The target was a carboxypeptidase regulatory-like domain-containing protein from Actinomycetes, possibly a single domain of it.

Target sequence: MDEQMRGRVVDGAGRGVADATVMVLRAPGPVPDIAAVSDADGRFVFDSLPAGTYRLRAVGPDGRQGEADVTVPGSGEYQEGVIIRLSGPSAHY

Starting nanobody, numbered sequentially along the chain: QVQLVESGGGLVQAGGSLRLSCAASGFKFRIYDSYWYRQAPGKEREWVAAIDYNGEDKEYADSVKGRFTISRDNAKNTVYLQMNSLKPEDTAVYYCYVDTWDTYWGQGTQVTVSA

Here is the predicted structure of the unmutated complex.
Amino acid sequence: MDEQMRGRVVDGAGRGVADATVMVLRAPGPVPDIAAVSDADGRFVFDSLPAGTYRLRAVGPDGRQGEADVTVPGSGEYQEGVIIRLSGPSAHY
Amino acid sequence: QVQLVESGGGLVQAGGSLRLSCAASGFKFRIYDSYWYRQAPGKEREWVAAIDYNGEDKEYADSVKGRFTISRDNAKNTVYLQMNSLKPEDTAVYYCYVDTWDTYWGQGTQVTVSA
């Protein structure tokens, strides 16, 4: 169960969003108050999380938000990352 | 091996219709959102439409709203773009895009709309 939880933060067009903050809202047990920041391609990683179901929130630099549930499998390999889509297209119509 | 293969492009007169297909293989297509993009000569690739993994949420660029419809059939691992009321400015190579950790693009299918 020493698995990374990886994912991408994306906008409404599926483009990666840099500098989004990703935080854990719910975890299967006590976890430290941890956060990740997405890179230029929208990728983020949490190291070595216990198995179970997590709820994540991402907040982009423009304040748009998204949430996703992800399950970290026990003893199995989790090779597919979670995708967090920030709500709505860009700010102006 | 991951593949996205677009088909259905061609030459059509203004006002006409085309239906594009994108067949996916080699990954768990049904758990990811899918997108259509297009690129006209000399322009940047631009987003056209998005559909969520189960087909319930769809989004469109303003330039195609009311004319284009995105859909998907998860049993066939396929996403579609129905293009109606085509205009010369819709001329472009159309790409299927699926956003995973590795980001997958198709090879593109040419759509040409003559005046």

All structures and changes in binding were computed predictions, and none was checked by experiment.

## Design 1: Y32N

With Y32N in place, predicted binding was weaker than for the starting design. The ring of Y32, in CDR1, had rested against I83 on a target strand, whereas the variant could not be placed reliably. Asparagine, small and polar, was probably a poor cover for that hydrophobic side chain.

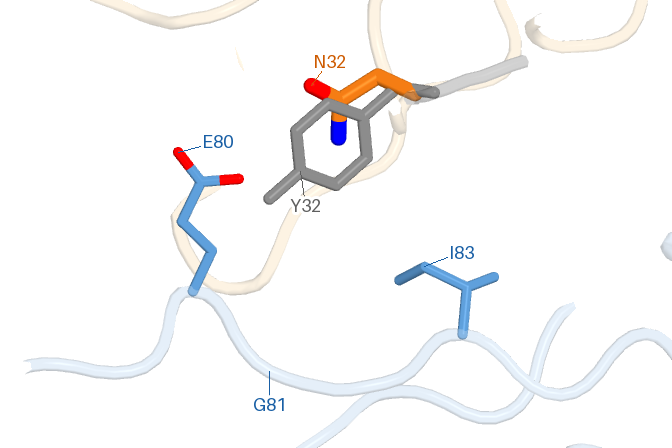
Y32N near target E80, G81 and I83, with the old side chain gray, the new one orange and target residues blue. The close-ups each come from a single predicted structure, whose polar contacts are dashed; the text counts only contacts that most of the models share.

## Design 2: Y32I + D99Y + D102R

The binder bearing Y32I + D99Y + D102R was predicted to engage the target far less tightly than the starting design, still the best so far. No dependable binding geometry emerged. The ring over target I83 was gone, and in CDR3 a bulky tyrosine replaced the aspartate against target G14. D102 had grazed target R43, so arginine there risked charge repulsion. Any of these could have contributed.

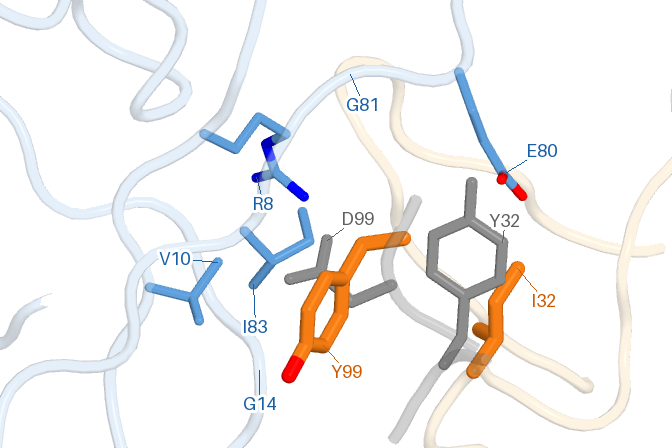
D99Y and Y32I near target R8, V10, G14, E80, G81 and I83.

## Design 3: Y35G + D99N + T100I

When Y35G + D99N + T100I was applied to the starting design, predicted binding fell steeply, and the pose became uncertain. Y35, in CDR1, had lain against target loop residues A13 and G14 and hydrogen-bonded to target R85, contacts that glycine has no side chain to supply. In CDR3, D99 had touched target G14, and the T100 backbone had bonded to target R8. The separate effects were not resolved.

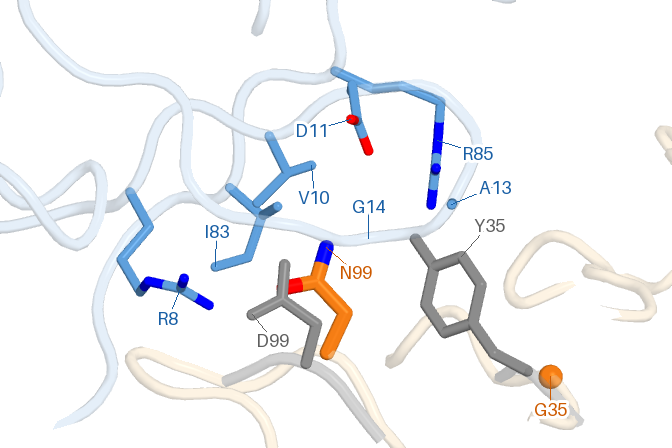
D99N and Y35G, overlaid on the earlier design's pose, near target R8, V10, D11, A13, G14, I83 and R85.

## Design 4: W101Y

With W101Y in place, predicted binding was stronger than for the starting design. In CDR3, W101 had covered target strand residues R6, G7, R43 and V45. Tyrosine gave up V45 but kept the rest, including a backbone hydrogen bond to R43. Elsewhere, binder I31 and Y32 reached target Y93, and binder Y53 met target A91. The smaller ring may have let the binder settle more favorably while still covering the glycine and flanking arginines. This became the best design so far.

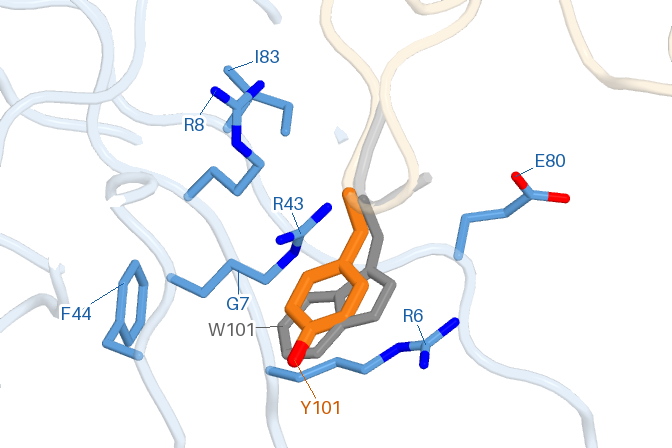
W101Y near target R6, G7, R8, R43, F44, E80 and I83.

## Design 5: K28T + Y101W

The binder bearing K28T + Y101W was predicted to engage the target far less tightly than design 4. In CDR1, T28 hydrogen-bonded to target loop residue E80, which lysine had simply leaned against, and binder Y32 also gained contact with E80. Tryptophan recovered target V45, but Y32 and Y53 of the binder lost target Y93 and A91. Undoing the previous gain plausibly accounted for part of the drop, though the share of K28T was unknown.

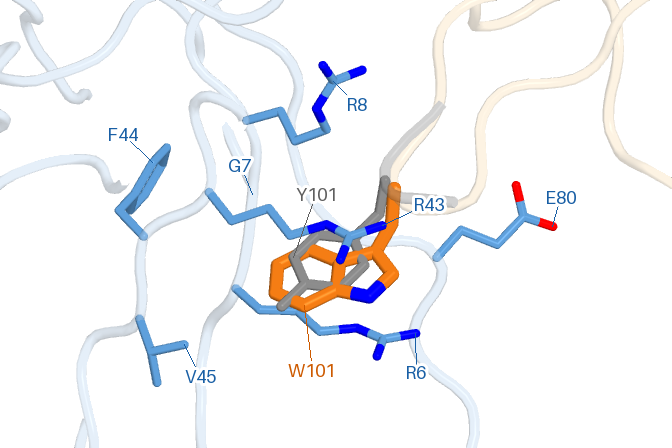
Y101W near target R6, G7, R8, R43, F44, V45 and E80.

## Design 6: R30S + T100L + Y101W

When R30S + T100L + Y101W was applied to design 4, predicted binding dropped sharply, leaving no trustworthy model of the complex. R30, in CDR1, had made no lasting target contact, while T100 had bonded to target R8 through its backbone. The return to tryptophan, already less favored than tyrosine at 101, was a possible cause, but the other substitutions could not be judged separately.

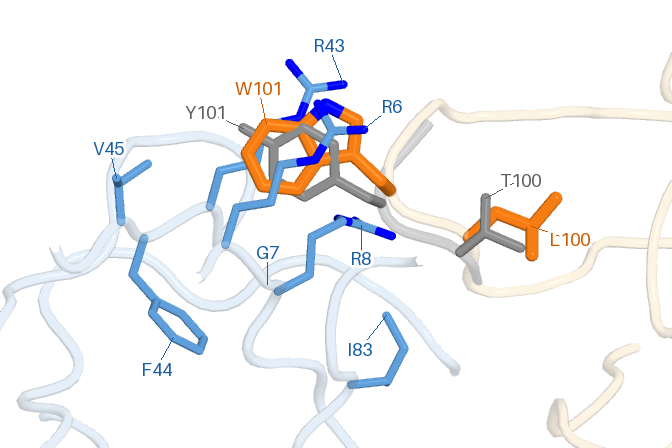
Y101W and T100L near target R6, G7, R8, R43, F44, V45 and I83.

## Design 7: K28T + D99V

With K28T + D99V in place, predicted binding was stronger than for design 4. T28 again hydrogen-bonded to target E80. Where D99 had touched only G14, valine nestled against target R8, V10 and G14, suggesting that this spot suited a compact nonpolar group.

The hydrogen bonds around target R8 also shifted. Binder Y97 lost its bond, the Y101 and D102 backbones gained bonds, and T103 exchanged packing for a bond. Neither substitution could be credited alone, and both were carried forward in the new best design so far.

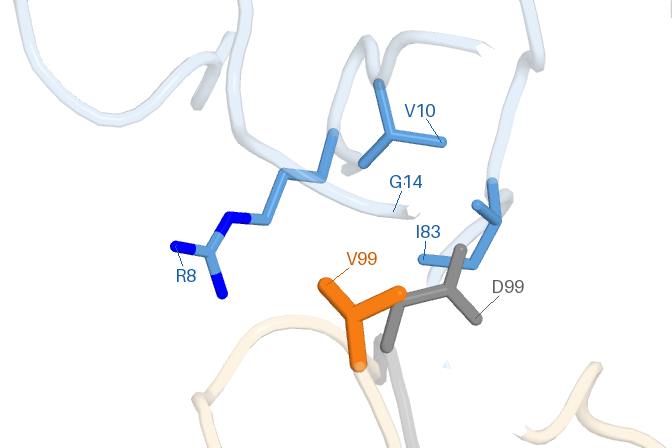
D99V near target R8, V10, G14 and I83.

## Design 8: T28H + V99S + Y101Q

The binder bearing T28H + V99S + Y101Q was predicted to engage the target much less tightly than design 7. H28 retained the hydrogen bond to target E80. S99 bonded to target R8 and the G14 backbone but lost V10. Q101 touched target G7 and G81 but no longer lay against R6 and R43, and binder residues 101 to 103 lost their bonds to R8. The new polar contacts apparently did not repay these losses.

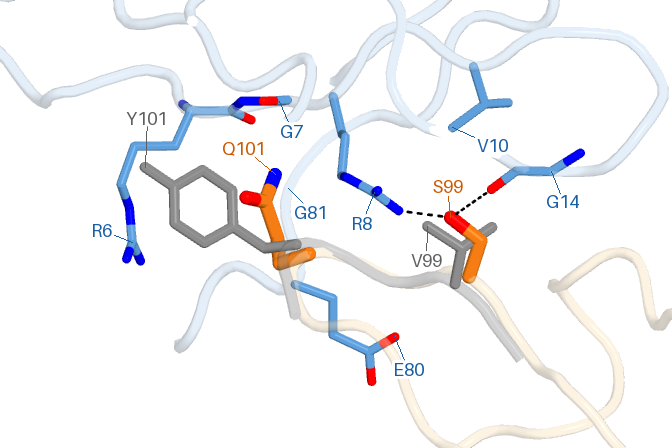
Y101Q and V99S near target R6, G7, R8, V10, G14, E80 and G81.

## Design 9: T100Y + Y101W + T103L

When T100Y + Y101W + T103L was applied to design 7, predicted binding went down markedly. Y100 kept the backbone bond to target R8 and added contact with E80, while W101 again reached target V45. At CDR3 position 103, leucine lacked threonine's hydroxyl and only brushed R8, and the bond from the binder's D102 backbone to R8 also vanished. The looser hold on R8, the larger ring at 101, or both may have been responsible.

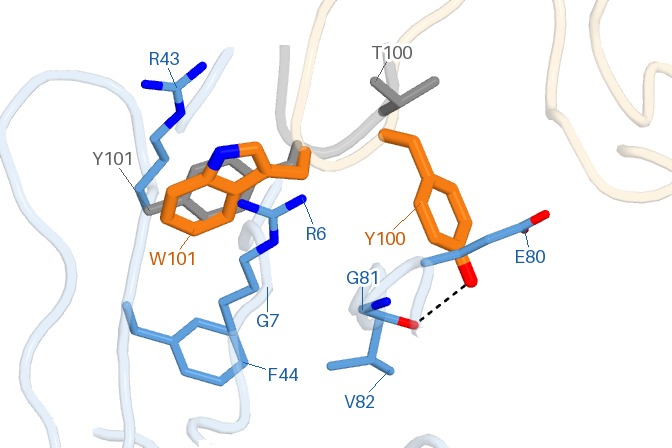
Y101W and T100Y near target R6, G7, R43, F44, E80, G81 and V82.

## Design 10: T28S

With T28S in place, predicted binding was about the same as for design 7, which remained the best design so far. Serine made the same hydrogen bond to target E80 as threonine. Both offer a hydroxyl to the carboxylate, so threonine's methyl group appeared to add little.

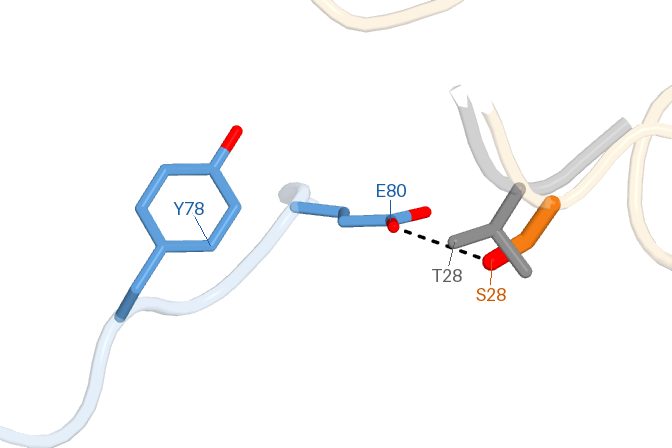
T28S near target Y78 and E80.

## Design 11: Y35W + T100S + T103W

The binder bearing Y35W + T100S + T103W was predicted to engage the target far less tightly than design 7, and its placement was unreliable. Tryptophan may have been too large for the space Y35 occupied against target A13 and G14. T100 and T103 had both bonded to target R8. Serine could in principle keep the backbone bond at 100, but tryptophan removed the hydroxyl at 103, giving another possible cause.

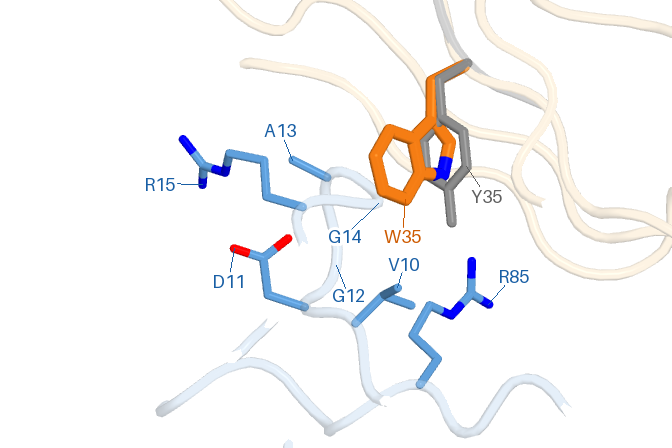
Y35W, overlaid on the earlier design's pose, near target V10, D11, G12, A13, G14, R15 and R85.

## Design 12: I31P + Y35E + T100S

When I31P + Y35E + T100S was applied to design 7, predicted binding fell heavily, with no convincing pose. Glutamate put a charge where the Y35 ring had covered target A13 and G14. I31 had only skimmed target E80, but proline could have distorted CDR1. The role of S100, at a position that had bonded to target R8, stayed unclear.

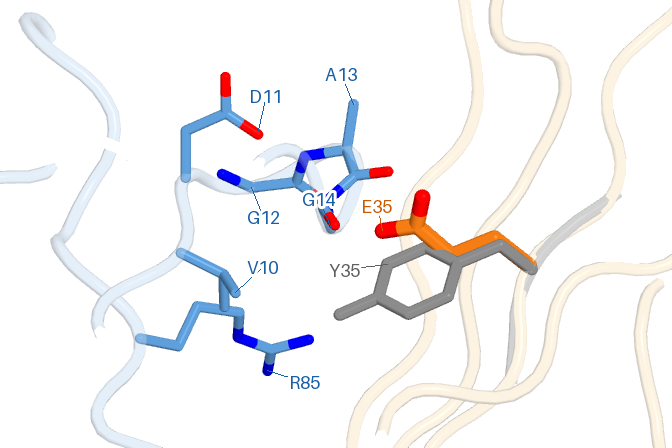
Y35E, overlaid on the earlier design's pose, near target V10, D11, G12, A13, G14 and R85.

## Design 13: Y35R

With Y35R in place, predicted binding was far weaker than for design 7, and the complex could not be modelled with confidence. This substitution isolated position 35. Alanine and glycine leave the target loop's backbone exposed, and a flat ring can lie closely against it. Flexible arginine probably fitted A13 and G14 poorly, and it also brought positive charge near target R85.

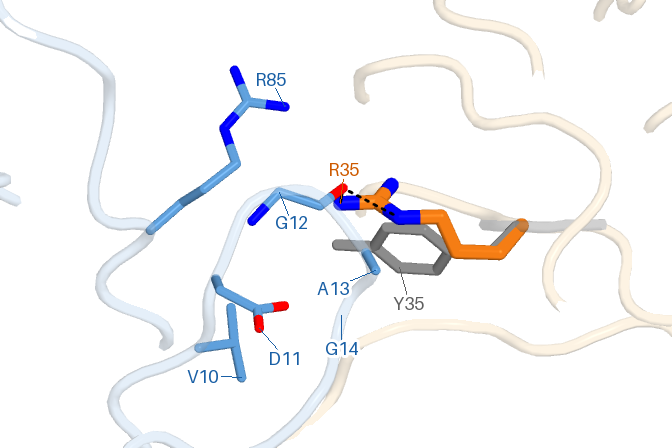
Y35R near target V10, D11, G12, A13, G14 and R85.

## Design 14: T28Q + Y35L

The binder bearing T28Q + Y35L was predicted to engage the target much less tightly than design 7. Q28 lost the hydrogen bond to target E80 and found no stable partner. L35 still touched target A13 and G14, but binder V99 came away from target R8 and G14, and the Y101 backbone lost its bond to R8. Leucine may have preserved local contact without holding CDR3 in position, although the loss at 28 could also have mattered.

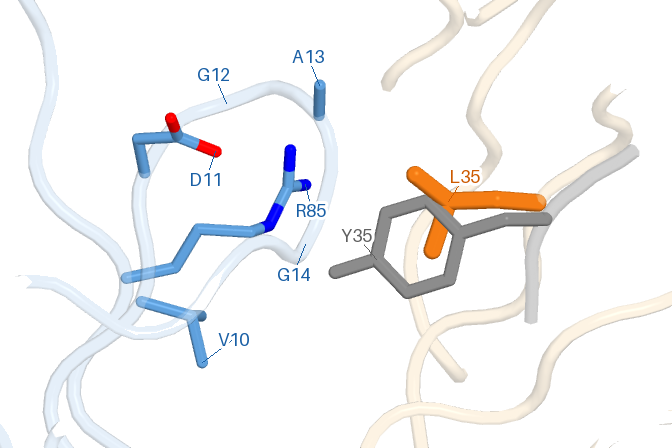
Y35L near target V10, D11, G12, A13, G14 and R85.

## Design 15: I31N + D57T + T100L

When I31N + D57T + T100L was applied to design 7, predicted binding went up. N31 lost a marginal contact with target E80, and T57, in CDR2, gave up a salt bridge to target R85. L100 lay against E80 in place of the earlier backbone bond to target R8.

The binder's T28 backbone also bonded to E80, while Y32 settled against E80 and bonded to the target G81 backbone. V99 lost target V10, and D102 and T103 lost their bonds to R8. A closer fit around the E80 loop may have outweighed these losses, though no single substitution could be credited. All three were carried forward in the best design so far.

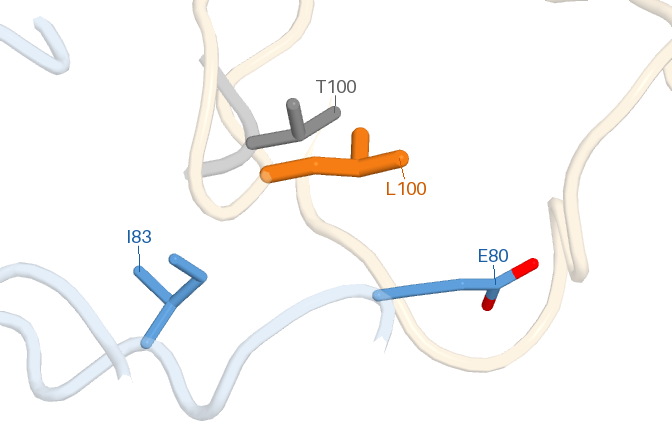
T100L near target E80 and I83.

## Design 16: F27T + A50P

With F27T + A50P in place, predicted binding was far weaker than for design 15. The light contacts persisted, between CDR1 position 27 and target E80 and between CDR2 position 50 and target G12 and R85, so they did not explain the result. Elsewhere, binder Y35 gained a bond to the target G14 backbone, but Y32 lost target G81 and I83, and D33 lost its packing against R85. Removing an aromatic side chain or introducing proline may have disturbed the support for these CDR1 residues.

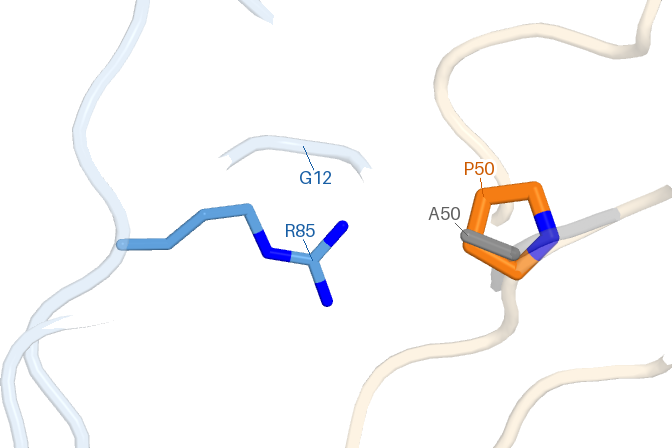
A50P near target G12 and R85.

## Design 17: Y101R

The binder bearing Y101R was predicted to engage the target far less tightly than design 15. Arginine kept the backbone bonds to target R8 and E80 but abandoned the R6, G7 and R43 surface, touching target Y78 instead. Its positive charge lay close to target R6, and binder D33 lost its packing against target R85. Repulsion and the missing ring were the likely causes.

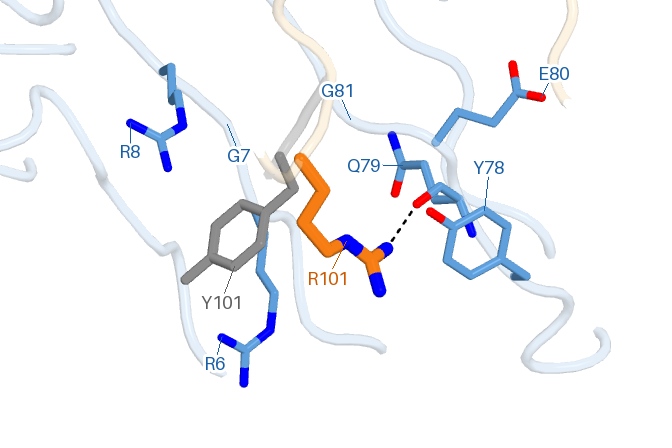
Y101R near target R6, G7, R8, Y78, Q79, E80 and G81.

## The final design

Design 15 was the best overall, with a confidently modelled interface and far stronger predicted binding than the start. It carried K28T + I31N + D57T + D99V + T100L + W101Y.

Final sequence: QVQLVESGGGLVQAGGSLRLSCAASGFTFRNYDSYWYRQAPGKEREWVAAIDYNGETKEYADSVKGRFTISRDNAKNTVYLQMNSLKPEDTAVYYCYVVLYDTYWGQGTQVTVSA

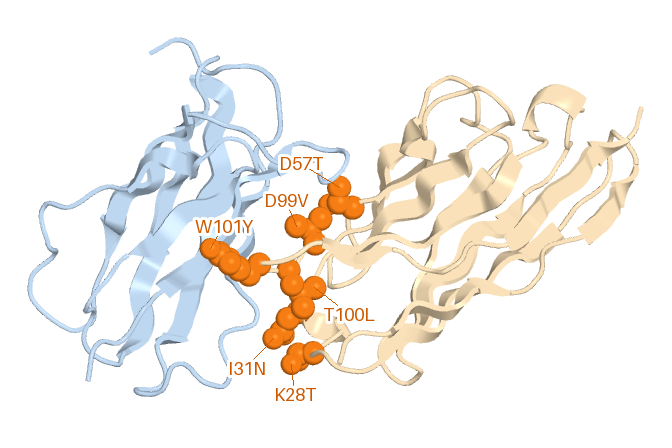
The final complex, with the target pale blue, the binder pale orange and side chains that differ from the start as orange spheres.

The predictions favored tyrosine at three binder positions: Y101 over target R6, G7 and R43, Y35 against A13 and G14 with a bond to R85, and Y32 over I83 and E80. Binder Y37, W47 and Y97, never varied, also held the A13 and G14 loop, while D33 and D102 formed salt bridges with target R85 and R43. A small hydroxyl side chain at 28, threonine or serine, suited target E80. Nonpolar V99 against target R8 and G14, and L100 against E80, were favored in combination with other substitutions, although L100 also appeared in a design that fared poorly.

The predictions argued most directly against arginine at 35 or 101, asparagine at 32, and tryptophan in place of Y101. Every design that replaced Y35 fared much worse, as did both that introduced proline, though the prolines were never tested alone. Overall, the models favored well-fitted rings and compact nonpolar groups, with added positive charge kept away from the target's arginines.